Self-study: substitutions in a nanobody against an archaeal cofactor-biosynthesis protein

The target is the dinitrogenase iron-molybdenum cofactor biosynthesis protein from Methanomicrobiales, possibly a single domain of it: MRICITSKGTDPQDPVEERFGRSPYFLIIDQKTGKWTAVTNPVAADVGGVGPRAAQLLVDNDVSVVITGNVGGNARTALESAGIDVFLVREAATAASAYELYQKGSLQPLF
The starting binder is a nanobody, numbered sequentially along the chain: EVQLVESGGGLVQAGGSLRLSCVASGITISDHTIAWYRQPPGNERDWVATIEGSDTYYADSVKGRFTVSRDNAKNTLYLQMNSLEPEDTATYYCWDVNSVIWGQGTLVTVSS

Folding the sequences together gives this model.
Amino acid sequence: MRICITSKGTDPQDPVEERFGRSPYFLIIDQKTGKWTAVTNPVAADVGGVGPRAAQLLVDNDVSVVITGNVGGNARTALESAGIDVFLVREAATAASAYELYQKGSLQPLF
Amino acid sequence: EVQLVESGGGLVQAGGSLRLSCVASGITISDHTIAWYRQPPGNERDWVATIEGSDTYYADSVKGRFTVSRDNAKNTLYLQMNSLEPEDTATYYCWDVNSVIWGQGTLVTVSS
């Protein structure tokens, strides 16, 4: 299973980015291998449609779960349609610590 | 409670070999996915290899040179590193994907 955390940087120790569609980076951990991969979000600065386009980027990377601070309405619809589960993290934490909270069942599902 | 301790690092000449060990306590390593990472000086941690059940996975940069294995009776993971090059110089860590625990690392220095 591949899990994405929205991040301000490319390292798992960098802070979580609260916004989904405007996140500069998606940090993806593959639970089968434990490998972290950083994906730059090319639409983060675009004028519109960023949420659904970011969701498509996660589909293209075989992401099943996203951990983020908030999700706009159009992005939520796109993520639900793609079968991607969404979990919310409320405090500014690192991607690594957000993954730890998810593994422990401590995060709130969006839906 | 969960602890991973790496050992076996040292100085080796290019073309040489080393075997690293990762001794686990507080878990049974055969039930967990354990990865080797390395952090070259001044750089981010890079994934090296993983053992999951009977499956092994390798970064392209180490395929054919590195082998991960496990001794369940000793609760120990090994990384056999052959044909070492200076670019393999790094601190090597084992990481339990399930409990999200890192070891403290062991330094490998490959001289030309």
Every structure and every binding effect described here was computed by a structure prediction model, and none was measured.

Characterise the predicted effect of T50N, in CDR2, on binding to the target, taking the starting nanobody as the first parent sequence.
Result: Binding is predicted to improve greatly, so T50N is carried forward. The binder's Thr50 hydrogen-bonds to the backbone of the target's Thr33 and packs against that residue. Asn50 keeps the packing but hydrogen-bonds to the backbone of Lys32 instead. The binder's Glu52 loses its salt bridge with Lys32, yet still rests against it. A likely reason for the gain is that asparagine's longer polar side chain suits this exposed loop backbone.

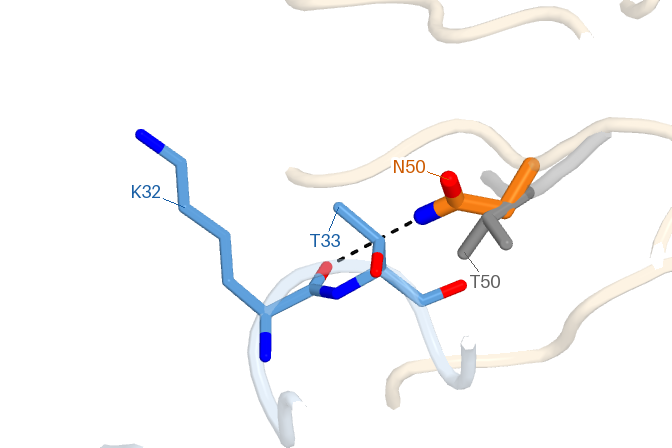
Close-up of T50N, with the old side chain gray, the new one orange and the target's Lys32 and Thr33 blue. Each close-up shows one of several predicted models, with close polar atoms joined by dashes; only those that persist from model to model count as bonds in the text.

Does N98F, in CDR3, bring about stronger predicted binding than that of the parent sequence, which now contains Asn50?
Result: No, binding is predicted to weaken greatly, and the parent sequence stands. Asn98 offers a hydrogen bond from its own backbone to the target's Gln103. Phe98 instead packs on Tyr99, Glu100 and Gln103 of the target helix, and the binder adopts a different pose. The contacts at this position look richer, so they do not explain the loss; the changed pose may.

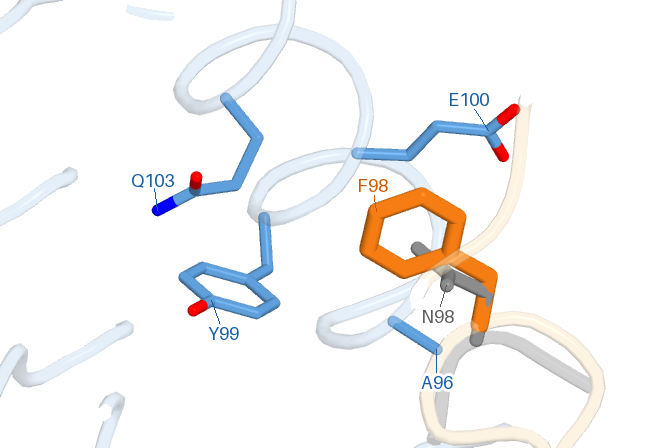
Close-up of N98F, the old binder laid onto the new pose, with the target's Ala96, Tyr99, Glu100 and Gln103.

Would the D55S variant, altered in CDR2, be preferred over the parent sequence for engaging the target?
Result: No; neither is predicted to bind better, and the parent sequence is kept. Asp55 makes only marginal contact with the target's Lys32, and Ser55 makes no lasting contact at all. Although aspartate's negative charge could in principle attract lysine, so slight a contact probably contributes little.

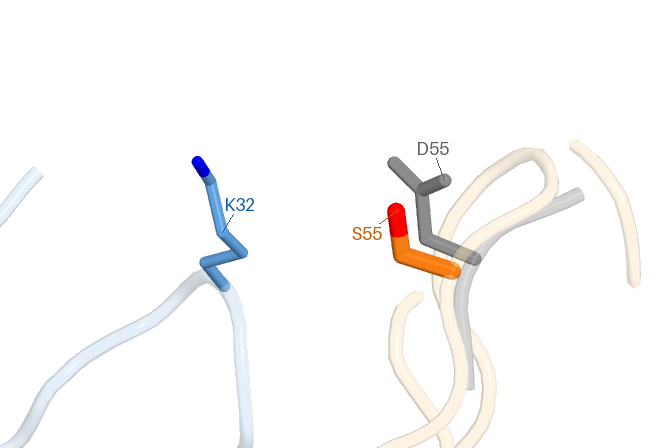
Close-up of D55S, with the target's Lys32.

Characterise the predicted effect of V97R, in CDR3, on binding to the target.
Result: Binding is predicted to suffer badly, and the substitution is dropped. Val97 packs on the target's Gln31 while its backbone hydrogen-bonds to Tyr99. The model finds no reliable placement for Arg97, so its contacts cannot be read. Arginine is much longer than valine and carries a charge, which probably does not suit the space valine fills.

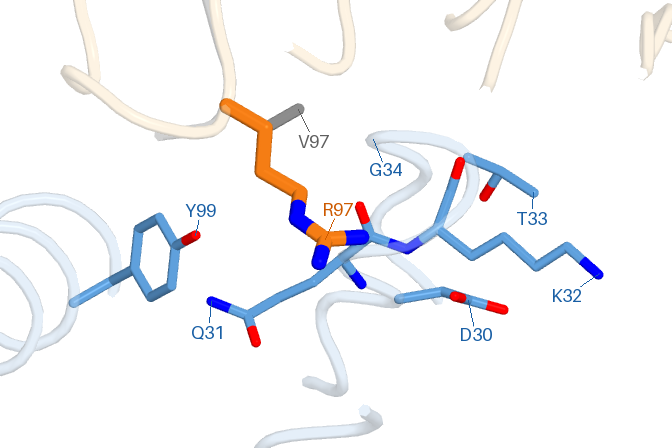
Close-up of V97R, the variant laid onto the earlier design's pose, with the target's Asp30, Gln31, Lys32, Thr33, Gly34 and Tyr99.

Does V100I, in CDR3, bring about stronger predicted binding than that of the parent sequence?
Result: No, binding is predicted to weaken greatly, so Val100 stays. It packs on Tyr99, Glu100 and Gln103 of the target helix, whereas Ile100 has no dependable modelled position. Isoleucine is just as greasy and only slightly larger, so a tight fit is a possible reason, though the contacts do not prove it.

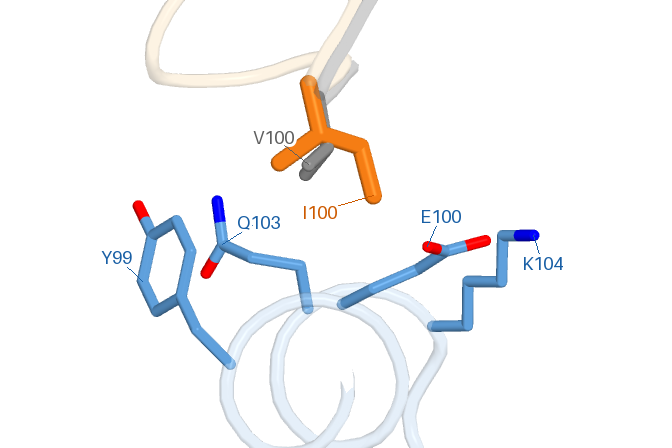
Close-up of V100I, with the target's Tyr99, Glu100, Gln103 and Lys104.

Would the V97L/V100Y variant, with two CDR3 substitutions, be preferred over the parent sequence for engaging the target?
Result: No, the parent sequence is predicted to bind far better. Val97 touches the target's Gln31 and Tyr99, and Val100 lies against the helix at Tyr99, Glu100 and Gln103. Neither replacement is placed reliably. Both are larger than valine, so crowding is plausible, but the pair cannot show how much each contributes.

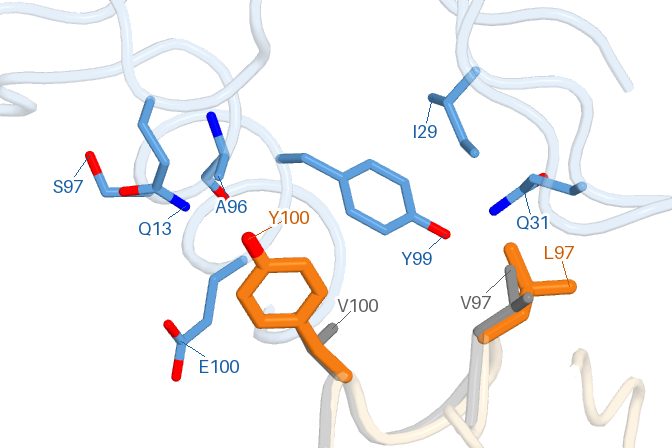
Close-up of V97L/V100Y, the variant laid onto the earlier design's pose, with the target's Gln13, Ile29, Gln31, Ala96, Ser97, Tyr99 and Glu100.

Characterise the predicted effect of A35F, in CDR1, on binding to the target.
Result: Binding is predicted to suffer badly, and Ala35 is retained. This small residue only grazes the target's Thr33 and Gly34. Phe35 cannot be positioned with confidence. A large aromatic ring in place of a methyl group probably needs more room than is available here.

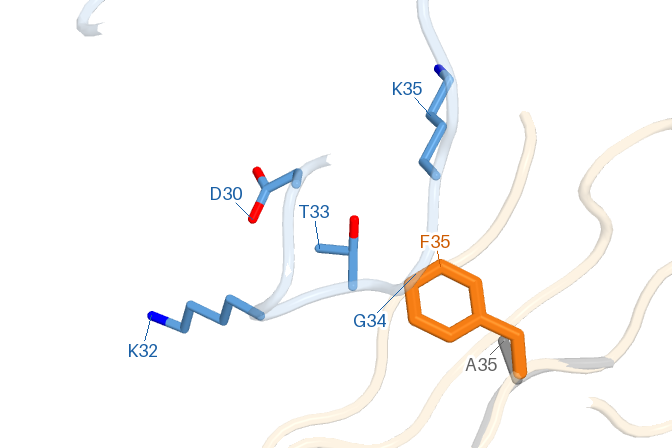
Close-up of A35F, the variant laid onto the earlier design's pose, with the target's Asp30, Lys32, Thr33, Gly34 and Lys35.

Does A35K/N98T, which joins a CDR1 substitution to one in CDR3, bring about stronger predicted binding than that of the parent sequence?
Result: No, binding is predicted to weaken greatly, and neither substitution is kept. Ala35 lightly touches the target's Thr33 and Gly34, while the backbone of Asn98 hydrogen-bonds to Gln103. The model is unsure where Lys35 and Thr98 of the binder go. A long, charged lysine may fit poorly in alanine's place, but the two effects cannot be separated.

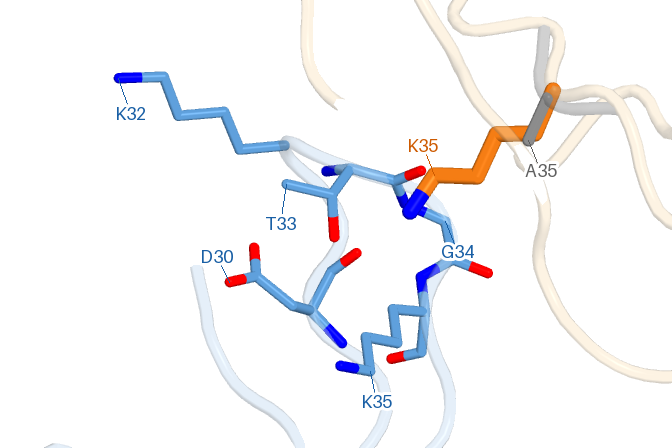
Close-up of A35K from the A35K/N98T variant, laid onto the earlier design's pose, with the target's Asp30, Lys32, Thr33, Gly34 and Lys35.

Would the E52Q variant, altered in CDR2, be preferred over the parent sequence for engaging the target?
Result: No; neither is predicted to bind better, and Glu52 remains. Both Glu52 and Gln52 pack on the target's Lys32, and the binder's Trp47 additionally reaches Thr33 in the variant. Glutamine is close to glutamate in size but uncharged, so the negative charge seems to matter little in this pose.

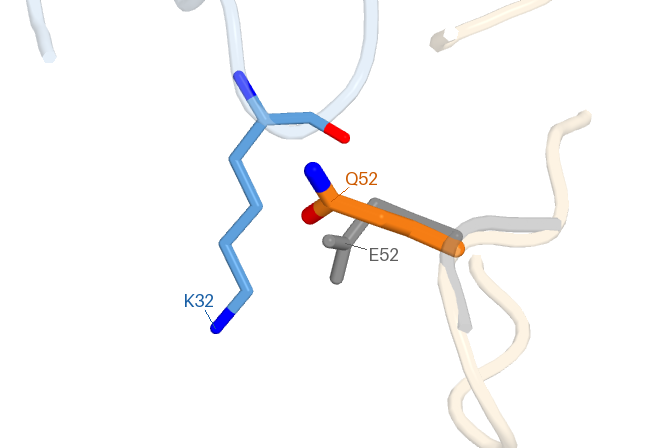
Close-up of E52Q, with the target's Lys32.

Characterise the predicted effect of N50Y, in CDR2, on binding to the target.
Result: Binding is predicted to suffer badly, so Asn50 stays. It hydrogen-bonds to the backbone of the target's Lys32 and packs on Thr33, whereas Tyr50 has no trustworthy placement. Tyrosine can also hydrogen-bond, so its bulk is the likelier problem.

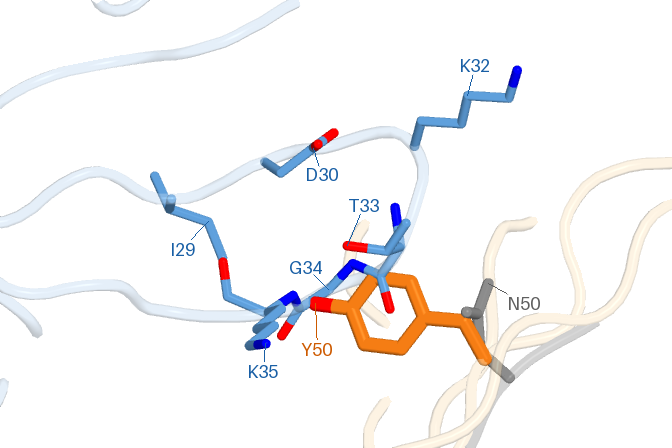
Close-up of N50Y, the variant laid onto the earlier design's pose, with the target's Ile29, Asp30, Lys32, Thr33, Gly34 and Lys35.

Does T33M, in CDR1, bring about stronger predicted binding than that of the parent sequence?
Result: No, binding is predicted to weaken greatly. The binder's Thr33 hydrogen-bonds to the backbone of the target's Gln31 and packs on the target's own Thr33. Met33 is not placed reliably. Methionine lacks a hydroxyl and cannot readily replace that hydrogen bond, which may account for part of the loss.

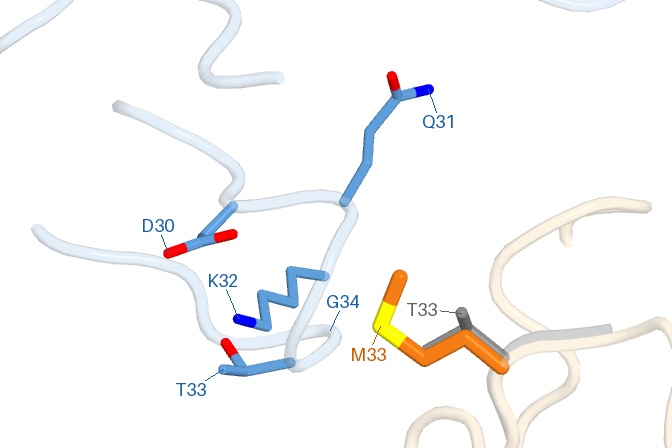
Close-up of T33M, the variant laid onto the earlier design's pose, with the target's Asp30, Gln31, Lys32, Thr33 and Gly34.

Would the T33Y variant, altered at the same CDR1 position, be preferred over the parent sequence for engaging the target?
Result: No, the parent sequence is predicted to bind far better. The contacts at stake are again those with the target's Gln31 backbone and Thr33, and Tyr33 of the binder has no confident position. Tyrosine does carry a hydroxyl, so its large ring is the more probable obstacle.

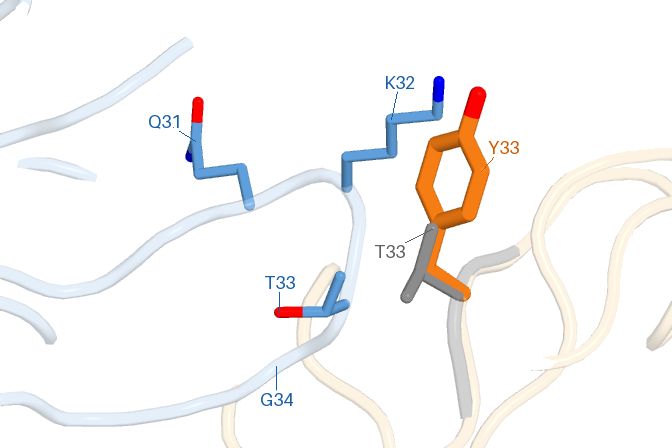
Close-up of T33Y, the variant laid onto the earlier design's pose, with the target's Gln31, Lys32, Thr33 and Gly34.

Characterise the predicted effect of T33S, again in CDR1, on binding to the target.
Result: Binding is predicted to suffer badly, and the binder keeps Thr33. Serine retains the hydroxyl but lacks threonine's methyl group, so some packing on the target's Thr33 could be lost. That is a small change for so large an effect, and with Ser33 placed unreliably, the contacts leave it largely unexplained.

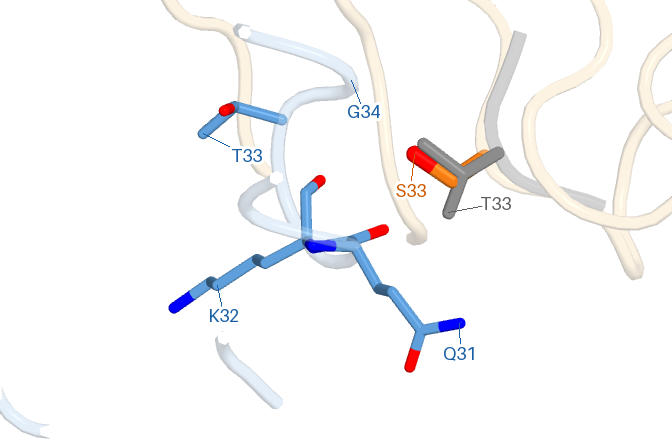
Close-up of T33S, the variant laid onto the earlier design's pose, with the target's Gln31, Lys32, Thr33 and Gly34.

Does Y57R, in CDR2, bring about stronger predicted binding than that of the parent sequence?
Result: No, binding is predicted to weaken greatly, and Tyr57 stays. Tyr57 hydrogen-bonds to the target's Lys32 and packs on Lys32 and Thr33. Arg57 holds no stable contact, and the pose shifts. Arginine gives up the aromatic ring and brings a positive charge towards a lysine, a likely source of repulsion.

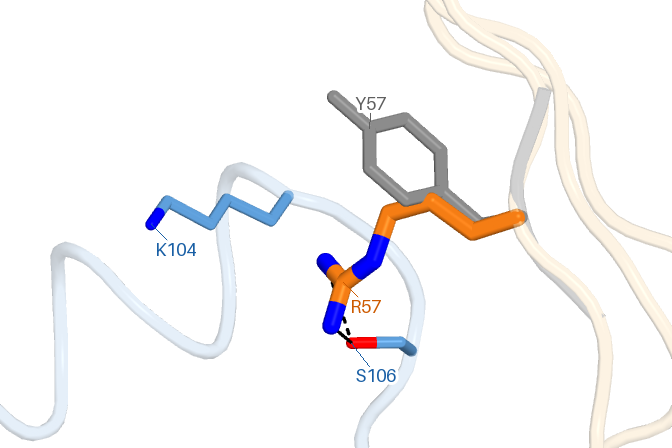
Close-up of Y57R, the old binder laid onto the new pose, with the target's Lys104 and Ser106.

Would the T33Q/N98F variant, which pairs a CDR1 substitution with one in CDR3, be preferred over the parent sequence for engaging the target?
Result: Yes, it is predicted to bind better, and both substitutions are carried forward. Gln33 keeps the hydrogen bond to the target's Gln31 backbone and adds one to Tyr99. Phe98 packs on Tyr99, Glu100 and Gln103, replacing a backbone hydrogen bond to Gln103. The pose shifts, and the binder's Trp47 now packs on Lys32 and Thr33. N98F alone was predicted to be harmful, so its value appears to depend on context; T33Q was never tried alone, so the gain belongs to the pair.

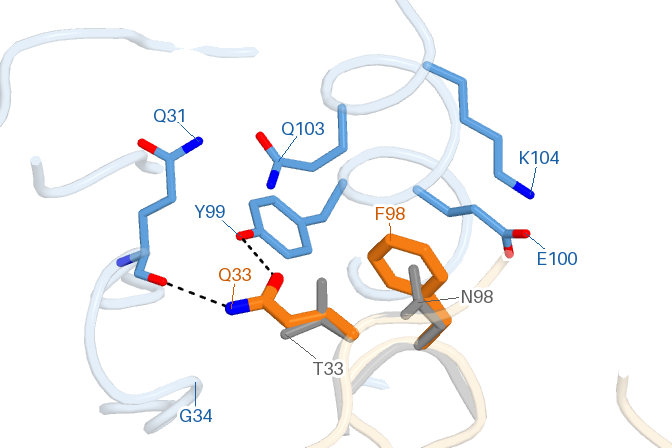
Close-up of T33Q/N98F, the old binder laid onto the new pose, with the target's Gln31, Gly34, Tyr99, Glu100, Gln103 and Lys104.

Characterise the predicted effect of Y57D/F98L, in CDR2 and CDR3, on binding to the target.
Result: Binding is predicted to suffer badly, and the parent sequence, now with Gln33 and Phe98, is unchanged. Tyr57 packs on the target's Lys32, and Phe98 on Tyr99, Glu100 and Gln103. Neither Asp57 nor Leu98 is placed with confidence. Both substitutions remove an aromatic ring, which may be the reason, but their shares cannot be told apart.

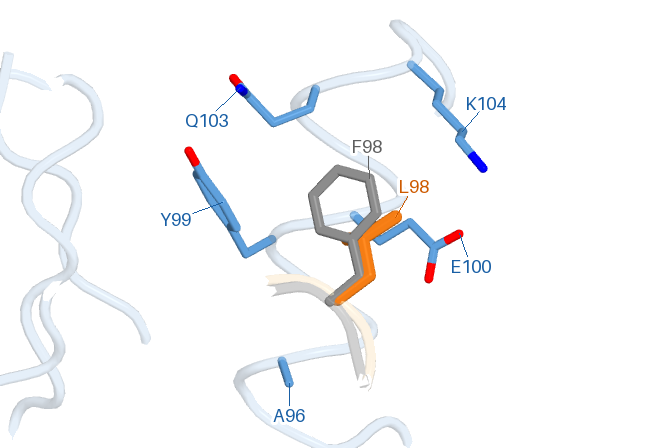
Close-up of F98L from the Y57D/F98L variant, laid onto the earlier design's pose, with the target's Ala96, Tyr99, Glu100, Gln103 and Lys104.

Does W95N, in CDR3, bring about stronger predicted binding than that of the parent sequence?
Result: No, binding is predicted to weaken greatly, so Trp95 remains. Trp95 hydrogen-bonds to the backbone of the target's Gly34 and packs on Trp36; Asn95 sustains neither contact. Nearby, the binder's Asn50 loses its hydrogen bond to the Gln31 backbone, and Val97 its packing on Ile29. Asparagine is small and polar, and probably cannot replace tryptophan's broad aromatic surface.

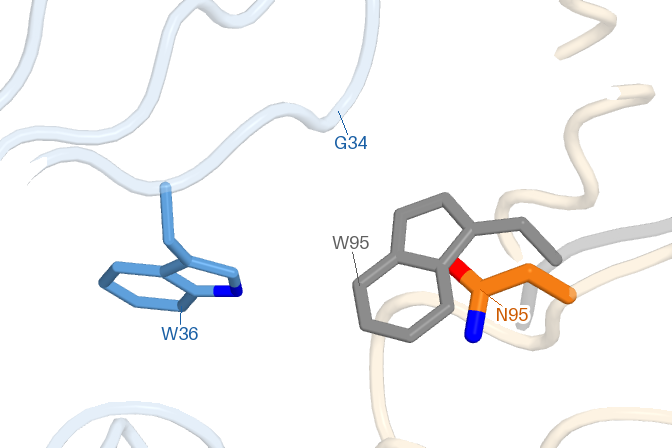
Close-up of W95N, with the target's Gly34 and Trp36.

Would the Y57R variant, altered in CDR2 and now tested beside Gln33 and Phe98, be preferred over the parent sequence for engaging the target?
Result: No, the parent sequence is predicted to bind far better. Tyr57 still packs on the target's Lys32, and Arg57 has no dependable position. As before, the lost ring and the like charge near lysine are the likely reasons.

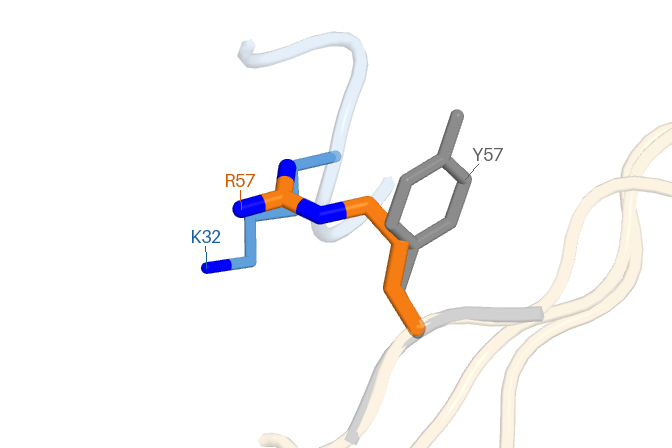
Close-up of Y57R, the variant laid onto the earlier design's pose, with the target's Lys32.

Characterise the predicted effect of E52Y, in CDR2, on binding to the target.
Result: Binding is predicted to improve, and E52Y is carried forward. In this pose Glu52 hydrogen-bonds to the target's Gln103. Tyr52 hydrogen-bonds to the backbone of Gln103 and also packs on that residue, while the binder's Gln33 gains contacts with Tyr99 and Gln103. Asn50 loses its hydrogen bonds to the Gln31 and Lys32 backbones. Tyrosine's combination of ring and hydroxyl plausibly makes up for this.

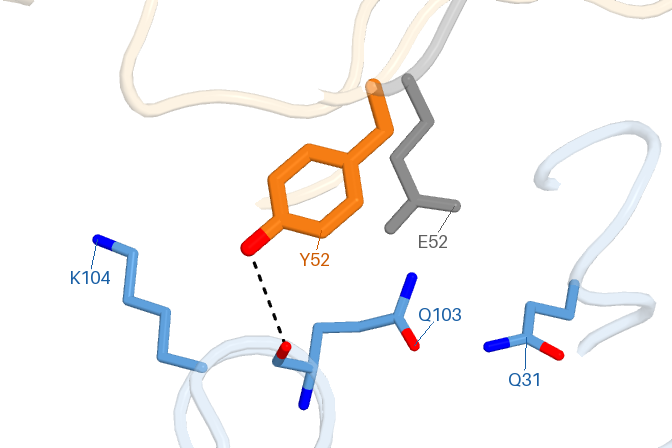
Close-up of E52Y, with the target's Gln31, Gln103 and Lys104.

The overall best design carries T33Q, T50N, E52Y and N98F, and is predicted to bind far better than the starting nanobody: EVQLVESGGGLVQAGGSLRLSCVASGITISDHQIAWYRQPPGNERDWVANIYGSDTYYADSVKGRFTVSRDNAKNTLYLQMNSLEPEDTATYYCWDVFSVIWGQGTLVTVSS

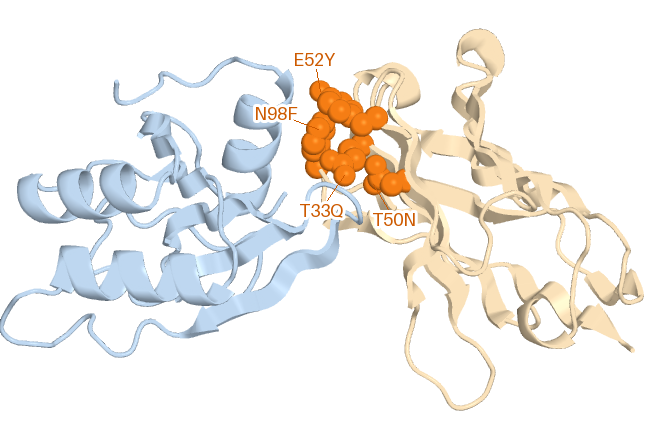
The whole final complex, with the target pale blue, the binder pale orange and the side chains that differ from the start shown as orange spheres.

What does this target want from a binder? The predictions favor a surface that meets both the loop and strand around the target's Gln31 to Trp36 and the helix around Tyr99 to Lys104. Against the loop, they favor asparagine at binder position 50, where threonine is weaker and tyrosine fares badly, and tyrosine at 57, where arginine fails in two different parent sequences. Tryptophan at 95 is favored over asparagine. Facing the helix, tyrosine at 52 is favored in the final pose, although glutamate and glutamine were interchangeable in an earlier one.

Positions 33 and 98 are best considered together: glutamine with phenylalanine is favored, whereas phenylalanine at 98 without that partner is not. At 33, methionine, tyrosine and serine all do poorly in the earlier pose. The predictions also favor leaving valine at 97 and 100 and alanine at 35, since every replacement tried there is costly, though some were tested only in pairs. What to avoid, then, is added bulk at these tight positions and positive charge beside Lys32. Position 55 seems tolerant, at least to serine.